Mutating a nanobody against a Massilia sensor histidine kinase

The target was a sensor histidine kinase from Massilia sp. Root133, possibly just one domain of it. The site was a face of beta strands, including W124, T162, F166 and S178, with neighboring helices and loops.

Target: MLALRIEAELLAGRTQGTHNHLNTRARYTLQQIDTTIRSVRQIINDLRPTVLDLGLSAAVEWQVNQFQRRTGIQCDIQDDHGEIALPDHCATAFFRILQESLTNIVRHANATRVKVELRLNGDWLSLTVTDNGCGLPPGGRSKYGSFGLVGIEERIVILGGTCTVFSEPGGGTTVTVSAPVIGGPEPVLSQEQEQGAGSAVI

Starting nanobody: EVQLVESGGGLVQAGGSLRLSCAASGSTFSRSAVGWYRQAPGKQRVVVASIDPAGVTKYSNSVKGRFTISRDNAKNTVYLQMNSLKPEDTAVYYCWLKDAGGEEYWGQGTQVTVSS

Predicted complex (target, then binder):
Amino acid sequence: MLALRIEAELLAGRTQGTHNHLNTRARYTLQQIDTTIRSVRQIINDLRPTVLDLGLSAAVEWQVNQFQRRTGIQCDIQDDHGEIALPDHCATAFFRILQESLTNIVRHANATRVKVELRLNGDWLSLTVTDNGCGLPPGGRSKYGSFGLVGIEERIVILGGTCTVFSEPGGGTTVTVSAPVIGGPEPVLSQEQEQGAGSAVI
Amino acid sequence: EVQLVESGGGLVQAGGSLRLSCAASGSTFSRSAVGWYRQAPGKQRVVVASIDPAGVTKYSNSVKGRFTISRDNAKNTVYLQMNSLKPEDTAVYYCWLKDAGGEEYWGQGTQVTVSS
């Protein structure tokens, strides 16, 4: 796919200004290639990681061990949710949120220690990722994009859950995501629309 | 639209206690994260405590062990029990709510003043 994109880009460059019809078709082809690449990346990101066959607890431990090996950042796990049956889409979402949270720490926190907590309280599963880094400046929601939190929030909102960020400058950052995973709201079968508080929809 | 109404602020001597309350309307409170921020004179507004729908609580380092956040979903109300108050706790305290759609809402604030 990348090699094909390169060839289409070269064709678009060579035909610009000299062969307008051919240039238009070359640019359309390039757009179709980019759409396909995005679609493939989306499918790969939505695929269930095979490590989840061992359960979410084992997958979290594996991910934390990989993180420590790659970065040298000490990461402690506290897991008291027990072994419960989770829907595959819930387990996948929590695992992807953990991966993105750890990536954000490497990119932004300048941290030396991380704590990962997985806890079941009633019908709600919580994942809390705490670092001892530089923290977020005061600024509320507008800082989410700058600190890689938008994707985390998007994933948890789909589950009918919430993402909270607790941070003080110089005091590290705690990201908590929580969602109903036992007896919680079911997905809405109708068209995607505003997902309000107090309902099973997002 | 969610509306948040704070109460319980006031003047108290150092070492004393206050309990702040925040009643929420127009939202499903039980699925919302709620909490408290404060703004001291001349300072930026900073987080004090939060409690999410799963009951996960967090506290700023300056208030750990002295303040307790709790919620009553039947009354759509979040509380902040403030014990062992210090003059540096003097601020306007704001209620905060984040609903299931990710929208954030703020109260108008209640003044807490701690005298020596």
């Amino acid at each position: 796919m990348l090699a094909l994109r390169i060839e289409a880009e070269l064709l678009a460059g060579r035909t610009q200004g000299t062969h307008n019809h051919l240039n238009t078709r070359a640019r359309y082809t390039l757009q179709q290639i980019d759409t396909t690449i995005r679609s493939v990346r989306q499918i790969i990101n939505d695929l269930r990681p095979t490590v989840l066959d061992l359960g979410l607890s084992a997958a979290v431990e594996w991910q934390v061990n990989q993180f420590q090996r790659r970065t040298g950042i000490q990461c402690d796990i506290q897991d008291d949710h027990g072994e419960i049956a989770l829907p595959d889409h819930c387990a996948t979402a929590f695992f992807r949120i953990l991966q993105e949270s750890l990536t954000n720490i490497v990119r932004h926190a300048n941290a030396t220690r991380v704590k990962v907590e997985l806890r079941l309280n009633g019908d709600w599963l919580s994942l809390t990722v705490t670092d001892n880094g530089c923290g977020l400046p005061p600024g509320g929601r507008s800082k989410y994009g700058s600190f890689g939190l938008v994707g985390i929030e998007e994933r948890i909102v789909i589950l009918g859950g919430t993402c909270t960020v607790f941070s003080e400058p110089g005091g590290g950052t705690t990201v908590t995501v929580s969602a109903p995973v036992i007896g919680g709201p079911e997905p809405v079968l109708s068209q995607e629309q505003e997902q309000g508080a107090g309902s099973a929809v997002i | 639209e969610v509306q948040l109404v704070e109460s319980g602020g006031g003047l108290v001597q150092a070492g004393g206690s206050l309990r702040l309350s925040c009643a929420a309307s127009g939202s499903t409170f039980s699925r919302s994260a709620v909490g408290w921020y404060r703004q001291a004179p001349g300072k930026q507004r900073v987080v004090v405590a939060s409690i999410d729908p799963a009951g996960v609580t967090k506290y700023s380092n300056s208030v750990k062990g002295r303040f307790t956040i709790s919620r009553d979903n039947a009354k759509n109300t979040v509380y902040l029990q403030m014990n062992s108050l210090k003059p540096e706790d003097t601020a306007v305290y704001y209620c905060w709510l984040k609903d299931a759609g990710g929208e954030e809402y703020w109260g108008q604030g209640t003044q807490v003043t701690v005298s020596s």

Numbering runs sequentially along each chain, not by an antibody scheme. All structures and binding outcomes here were computed, not measured. Each mutant was built on the best design so far, the parent sequence. Mutated residues are always the binder's.

G55→R replaced a CDR2 glycine that grazed the target's R119 and N121. The mutant was predicted to outperform the parent sequence and was carried forward. The arginine only brushed N121, so the contacts did not explain the gain.

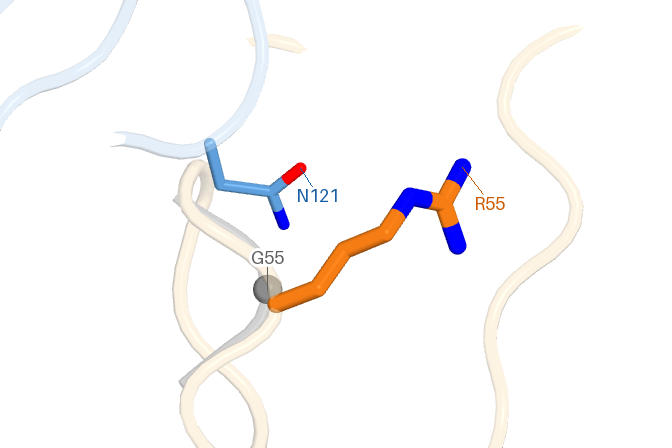
G55→R near the target's N121, with the old side chain gray, the new one orange and target residues blue. Only one of the repeated predictions is pictured each time, with dashes for its possible hydrogen bonds; a bond that most other predictions lack is treated as absent in the text.

R31→Y came with A100→P. In CDR1, R31 had rested on the target's W124 and hydrogen-bonded to its G160 backbone, while A100 in CDR3 skimmed V157 and G160 through T162. The binder was predicted to bind worse. Tyrosine lay against W124 and I6, and proline against A3. These new partners suggested a shifted pose, which either mutation could have caused.

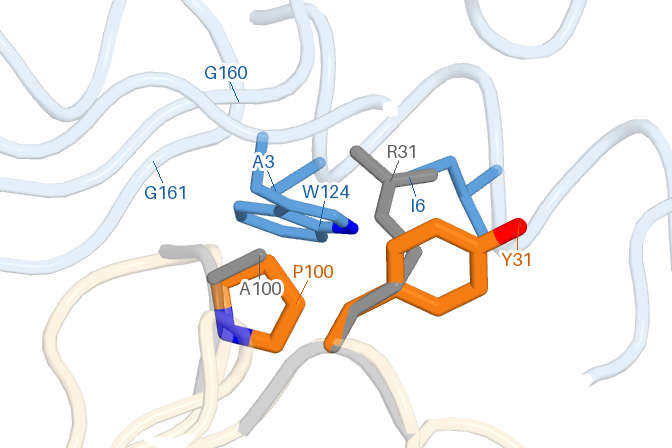
R31→Y and A100→P near target A3, I6, W124 and G160, with the old binder overlaid on the new pose.

D52→E lengthened a CDR2 side chain that hydrogen-bonded to the target's S178. Modeling suggested a large loss of affinity. Glutamate bonded to T162 and T164 instead, and the binder's P53 and V56 lost their packing on target T162 and T176. With the charge unchanged, the extra length probably unseated the loop.

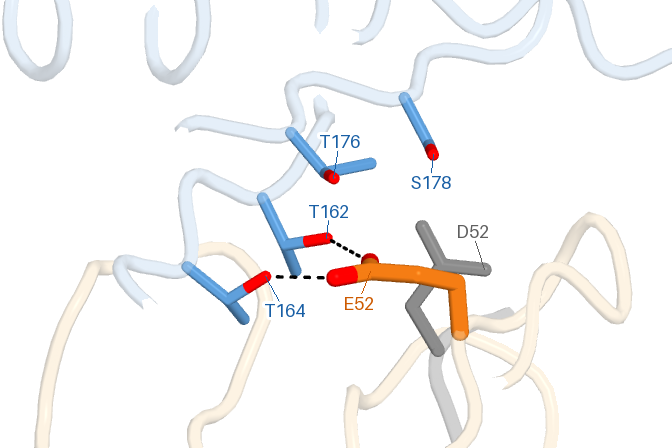
D52→E among target T162, T164, T176 and S178.

P53→L and K58→R changed two CDR2 residues, the proline sitting on target W124 and T162 and the lysine on F166 and T174. The predicted hold was looser than the parent sequence's. Both replacements kept those partners, leucine added G161 and S178, and CDR3 gained contacts with target R141 and Y144. Losing proline's rigidity may have outweighed these additions, though the pair could not establish that.

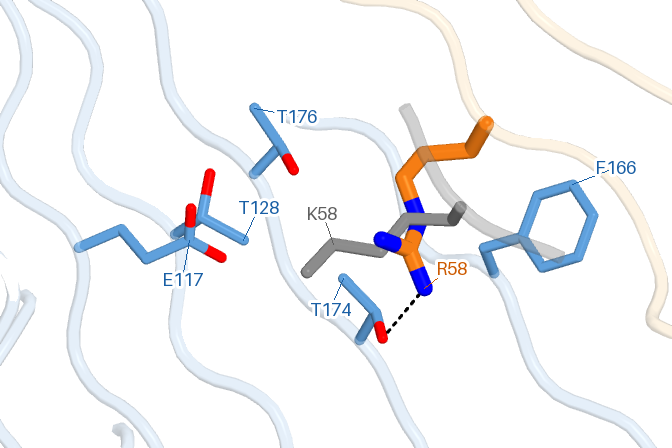
K58→R near target E117, F166 and T174.

W96→Q replaced a tryptophan at the base of CDR3 that only grazed the target's T164. This mutant was expected to associate less readily. Glutamine made no lasting target contact. So little contact was lost that the ring may have mattered more as a support for the binder's own loops.

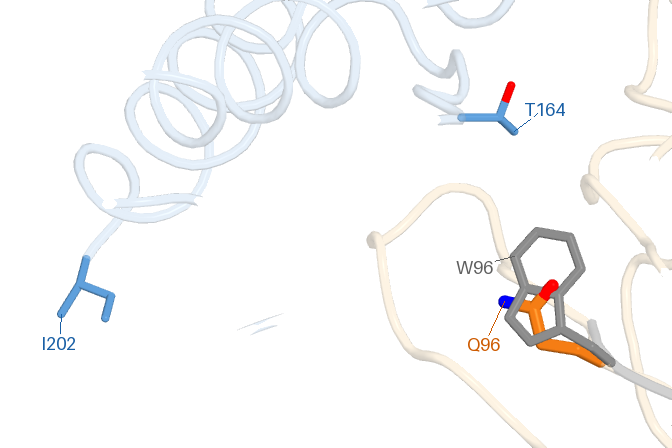
W96→Q near target T164 and I202.

G102→A added a methyl group where CDR3 brushed the target's E153. With it in place, the binder was predicted to beat the parent sequence, and the mutation was kept. Alanine packed against E153, and its backbone hydrogen-bonded to R141. It plausibly filled a small gap while making the loop less floppy.

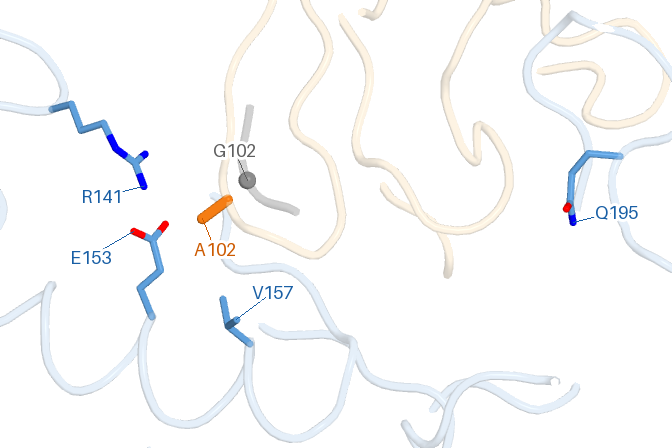
G102→A beside target R141, E153 and V157.

R31→Q removed the charge from the CDR1 residue lying on the target's W124. Predicted binding ended up about as before, and the parent sequence stayed. Glutamine rested on the same ring, suggesting that this contact did not need a positive charge.

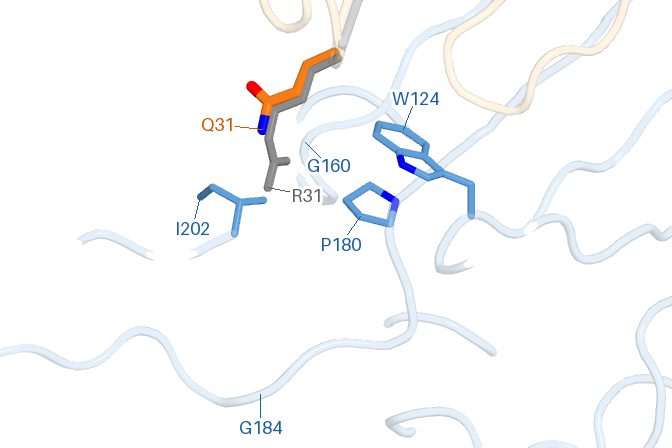
R31→Q near target W124, G160 and P180.

S50→R and V56→D put charges into CDR2, where serine had skimmed target F166 and valine had packed on T176. The modeled affinity fell sharply. Arginine hydrogen-bonded to the target's V165 backbone and aspartate formed a salt bridge with R119, but the binder's P53 came off T162. The new polar contacts apparently could not replace close packing, though neither mutation was tested alone.

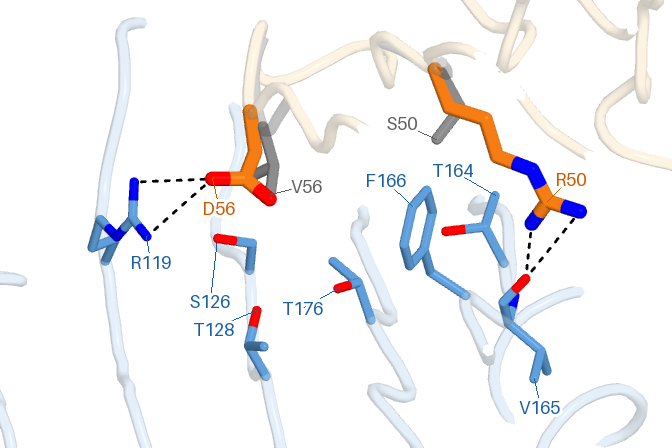
S50→R and V56→D near target R119, V165, F166 and T176.

D99→T changed a CDR3 residue in glancing contact with the target's T162. The predicted grip was neither firmer nor looser, so the mutation was not kept. Threonine was just as peripheral, and the acid seemed dispensable.

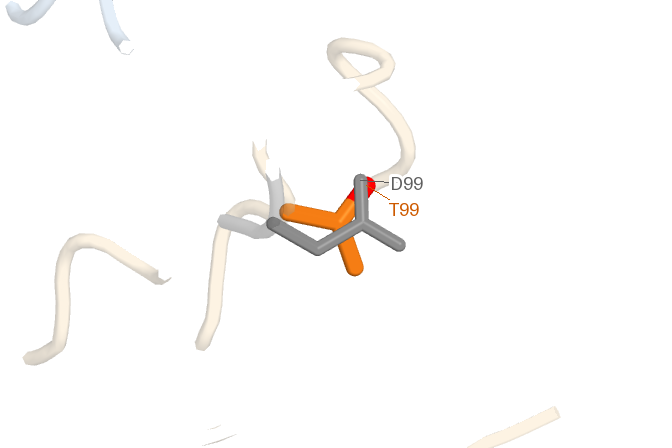
D99→T, with no target residue close enough to draw.

K98→N replaced a CDR3 lysine that formed a salt bridge with target E153 and hydrogen-bonded to the C163 backbone, despite the like charge of R141 nearby. The mutant was predicted to associate far less readily. It could not be placed reliably on the target, probably because asparagine lacked the reach and charge to anchor CDR3.

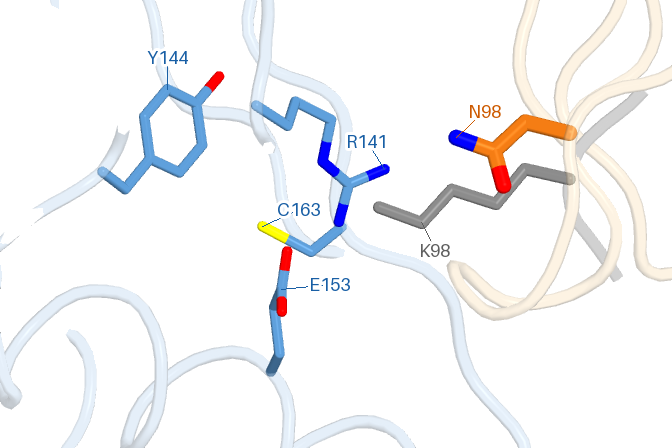
K98→N with target R141, Y144, E153 and C163.

R31→N and A54→T altered two residues lying on the target's W124, with A54 of CDR2 also bonding to N121 through its backbone. The binder was predicted to fall far short of the parent sequence. Both kept those contacts and threonine added a hydrogen bond to S126, but the binder's P53 again left T162. Since position 31 had tolerated glutamine, I suspected crowding by the branched threonine, though asparagine could have contributed.

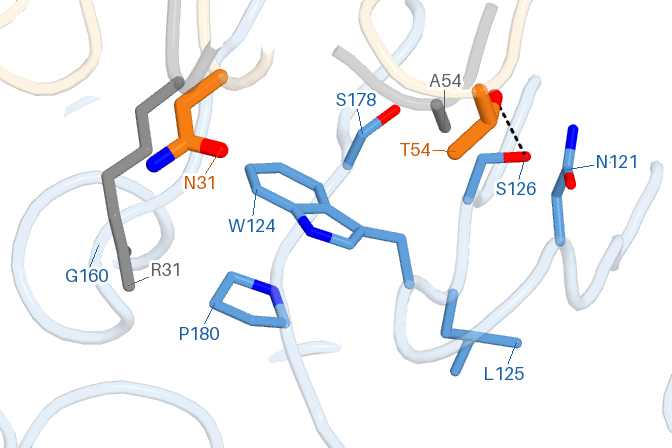
R31→N and A54→T near target N121, W124 and S126.

S27→D changed a CDR1 serine with no persistent target contact. Predicted binding was about the same, and the serine stayed. Aspartate also found no partner, as would fit a position outside the interface.

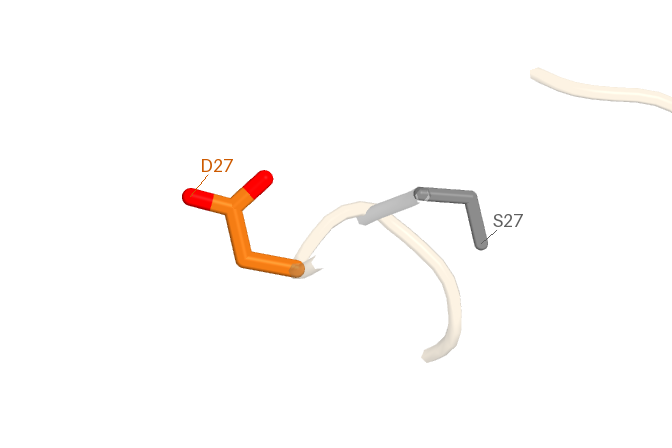
S27→D, with the old binder overlaid on the new pose and no target residue near enough to draw.

K98→M put a long, neutral side chain in place of the lysine that engaged target E153 and C163. Modeling indicated a steep drop in affinity, with no trustworthy bound arrangement. Alongside the asparagine result, this suggested that length was not enough and the charged amine was what counted.

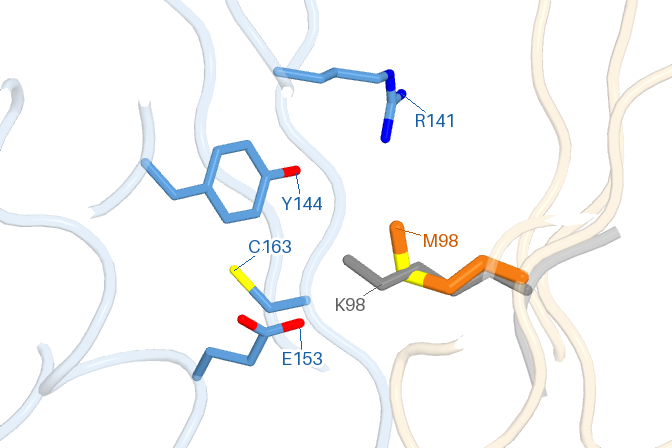
K98→M with target R141, Y144, E153 and C163.

T57→I in CDR2 came with G101→R in CDR3, and neither old residue steadily touched the target. The predicted hold was firmer, and both joined the parent sequence. Neither new residue made steady contact either, although the binder's R31 picked up target P185. An effect on loop shape was possible, but the contacts gave no clear explanation or way to divide the credit.

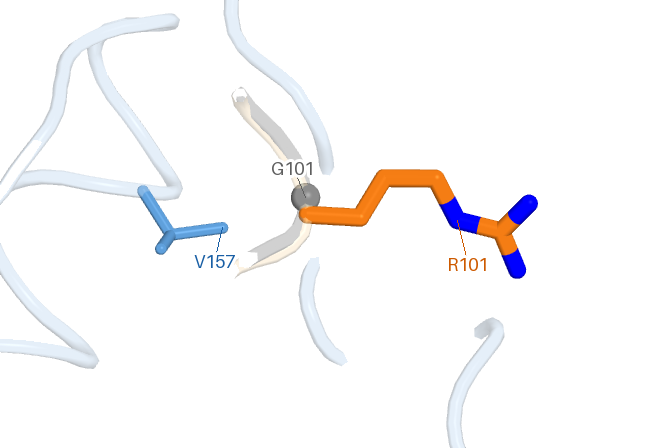
G101→R near the target's V157.

D52→M and A100→S replaced the aspartate bonded to target S178 and the alanine skimming the region around G160. The mutant was expected to associate much less readily. Methionine spread across T162, T164 and T176 through S178 without the hydrogen bond, serine met G160, and the binder's A54 lost W124. As with glutamate, a longer residue at 52 seemed to disturb CDR2, although the serine's share was unknown.

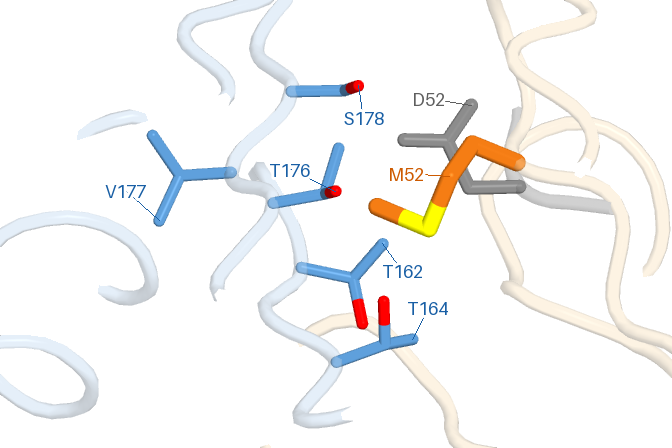
D52→M among target T162, T164, T176, V177 and S178.

R55→T and E104→Y replaced the arginine brushing target N121 and a CDR3 glutamate salt-bridged to R141. With both in place, the binder was predicted to underperform the parent sequence. Threonine gained a hydrogen bond to N121, while tyrosine only grazed R141 and Y144. The missing salt bridge was a plausible cause, but so was giving up the arginine that had helped earlier.

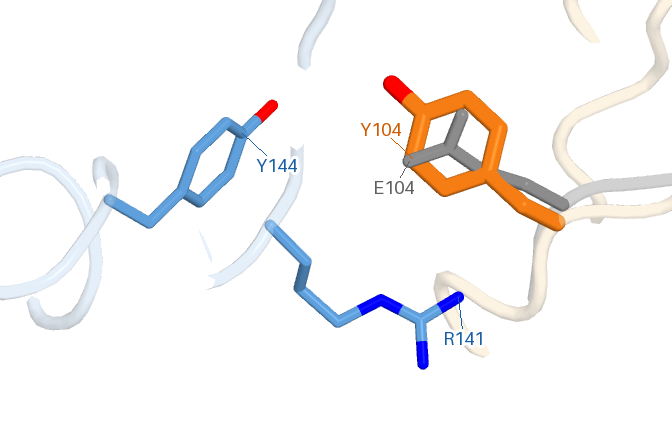
E104→Y near target R141 and Y144.

K58→R, now alone, replaced the lysine lying across target F166 and T174. Predicted binding was about as good as before, and lysine was retained. Arginine kept the packing and added a salt bridge to E117 with no evident benefit. This pointed toward P53→L as the costly half of the earlier pair, although the parent sequence had changed since.

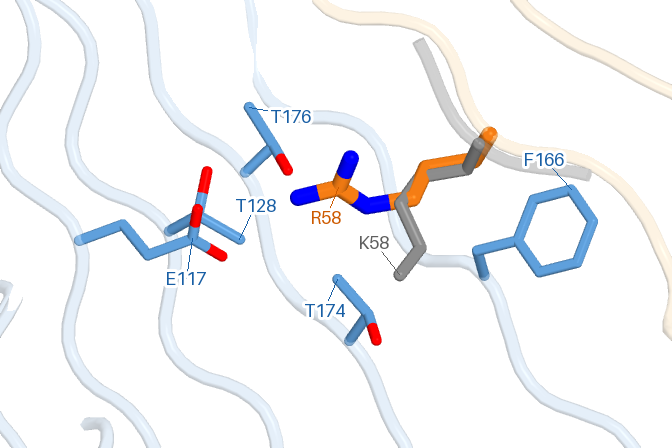
K58→R beside target E117, F166 and T174.

The best design carried G55→R, T57→I, G101→R and G102→A. It was predicted to bind far better than the starting nanobody, with a confidently modeled interface.

Final nanobody: EVQLVESGGGLVQAGGSLRLSCAASGSTFSRSAVGWYRQAPGKQRVVVASIDPARVIKYSNSVKGRFTISRDNAKNTVYLQMNSLKPEDTAVYYCWLKDARAEEYWGQGTQVTVSS

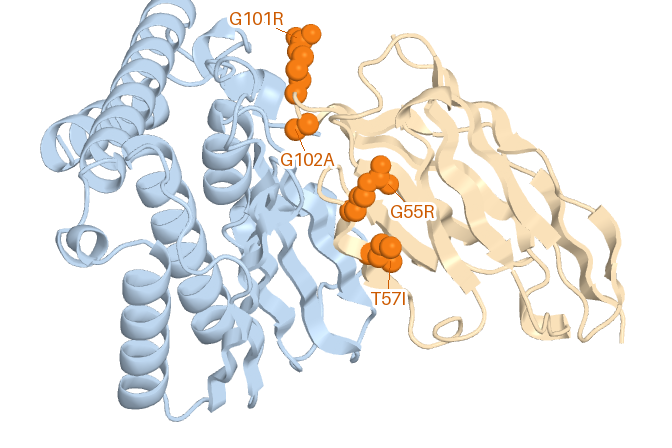
The final complex, with the target pale blue, the binder pale orange and side chains that differ from the start as orange spheres.

Overall, the predictions favored a compact CDR2 seated on the target's strands. That meant a short acid at D52 for target S178, P53 and a small A54 against W124, and a nonpolar V56 on T176. Position 58 accepted either long basic side chain over target F166 and T174, and position 31 took arginine or glutamine on W124. The framework's V47 and N61 also met target F166 and E168, but were never varied.

In CDR3, the models favored a positive K98 for target E153 and the C163 backbone, alanine over glycine at 102, tryptophan at 96 and, less certainly, an acidic E104 facing target R141. R55 and the I57/R101 pair were worth keeping despite little direct contact. The changes to avoid were neutral residues at 98, longer ones at 52, and added bulk or charge that pulled P53 off the target's T162, even when it brought new hydrogen bonds or salt bridges.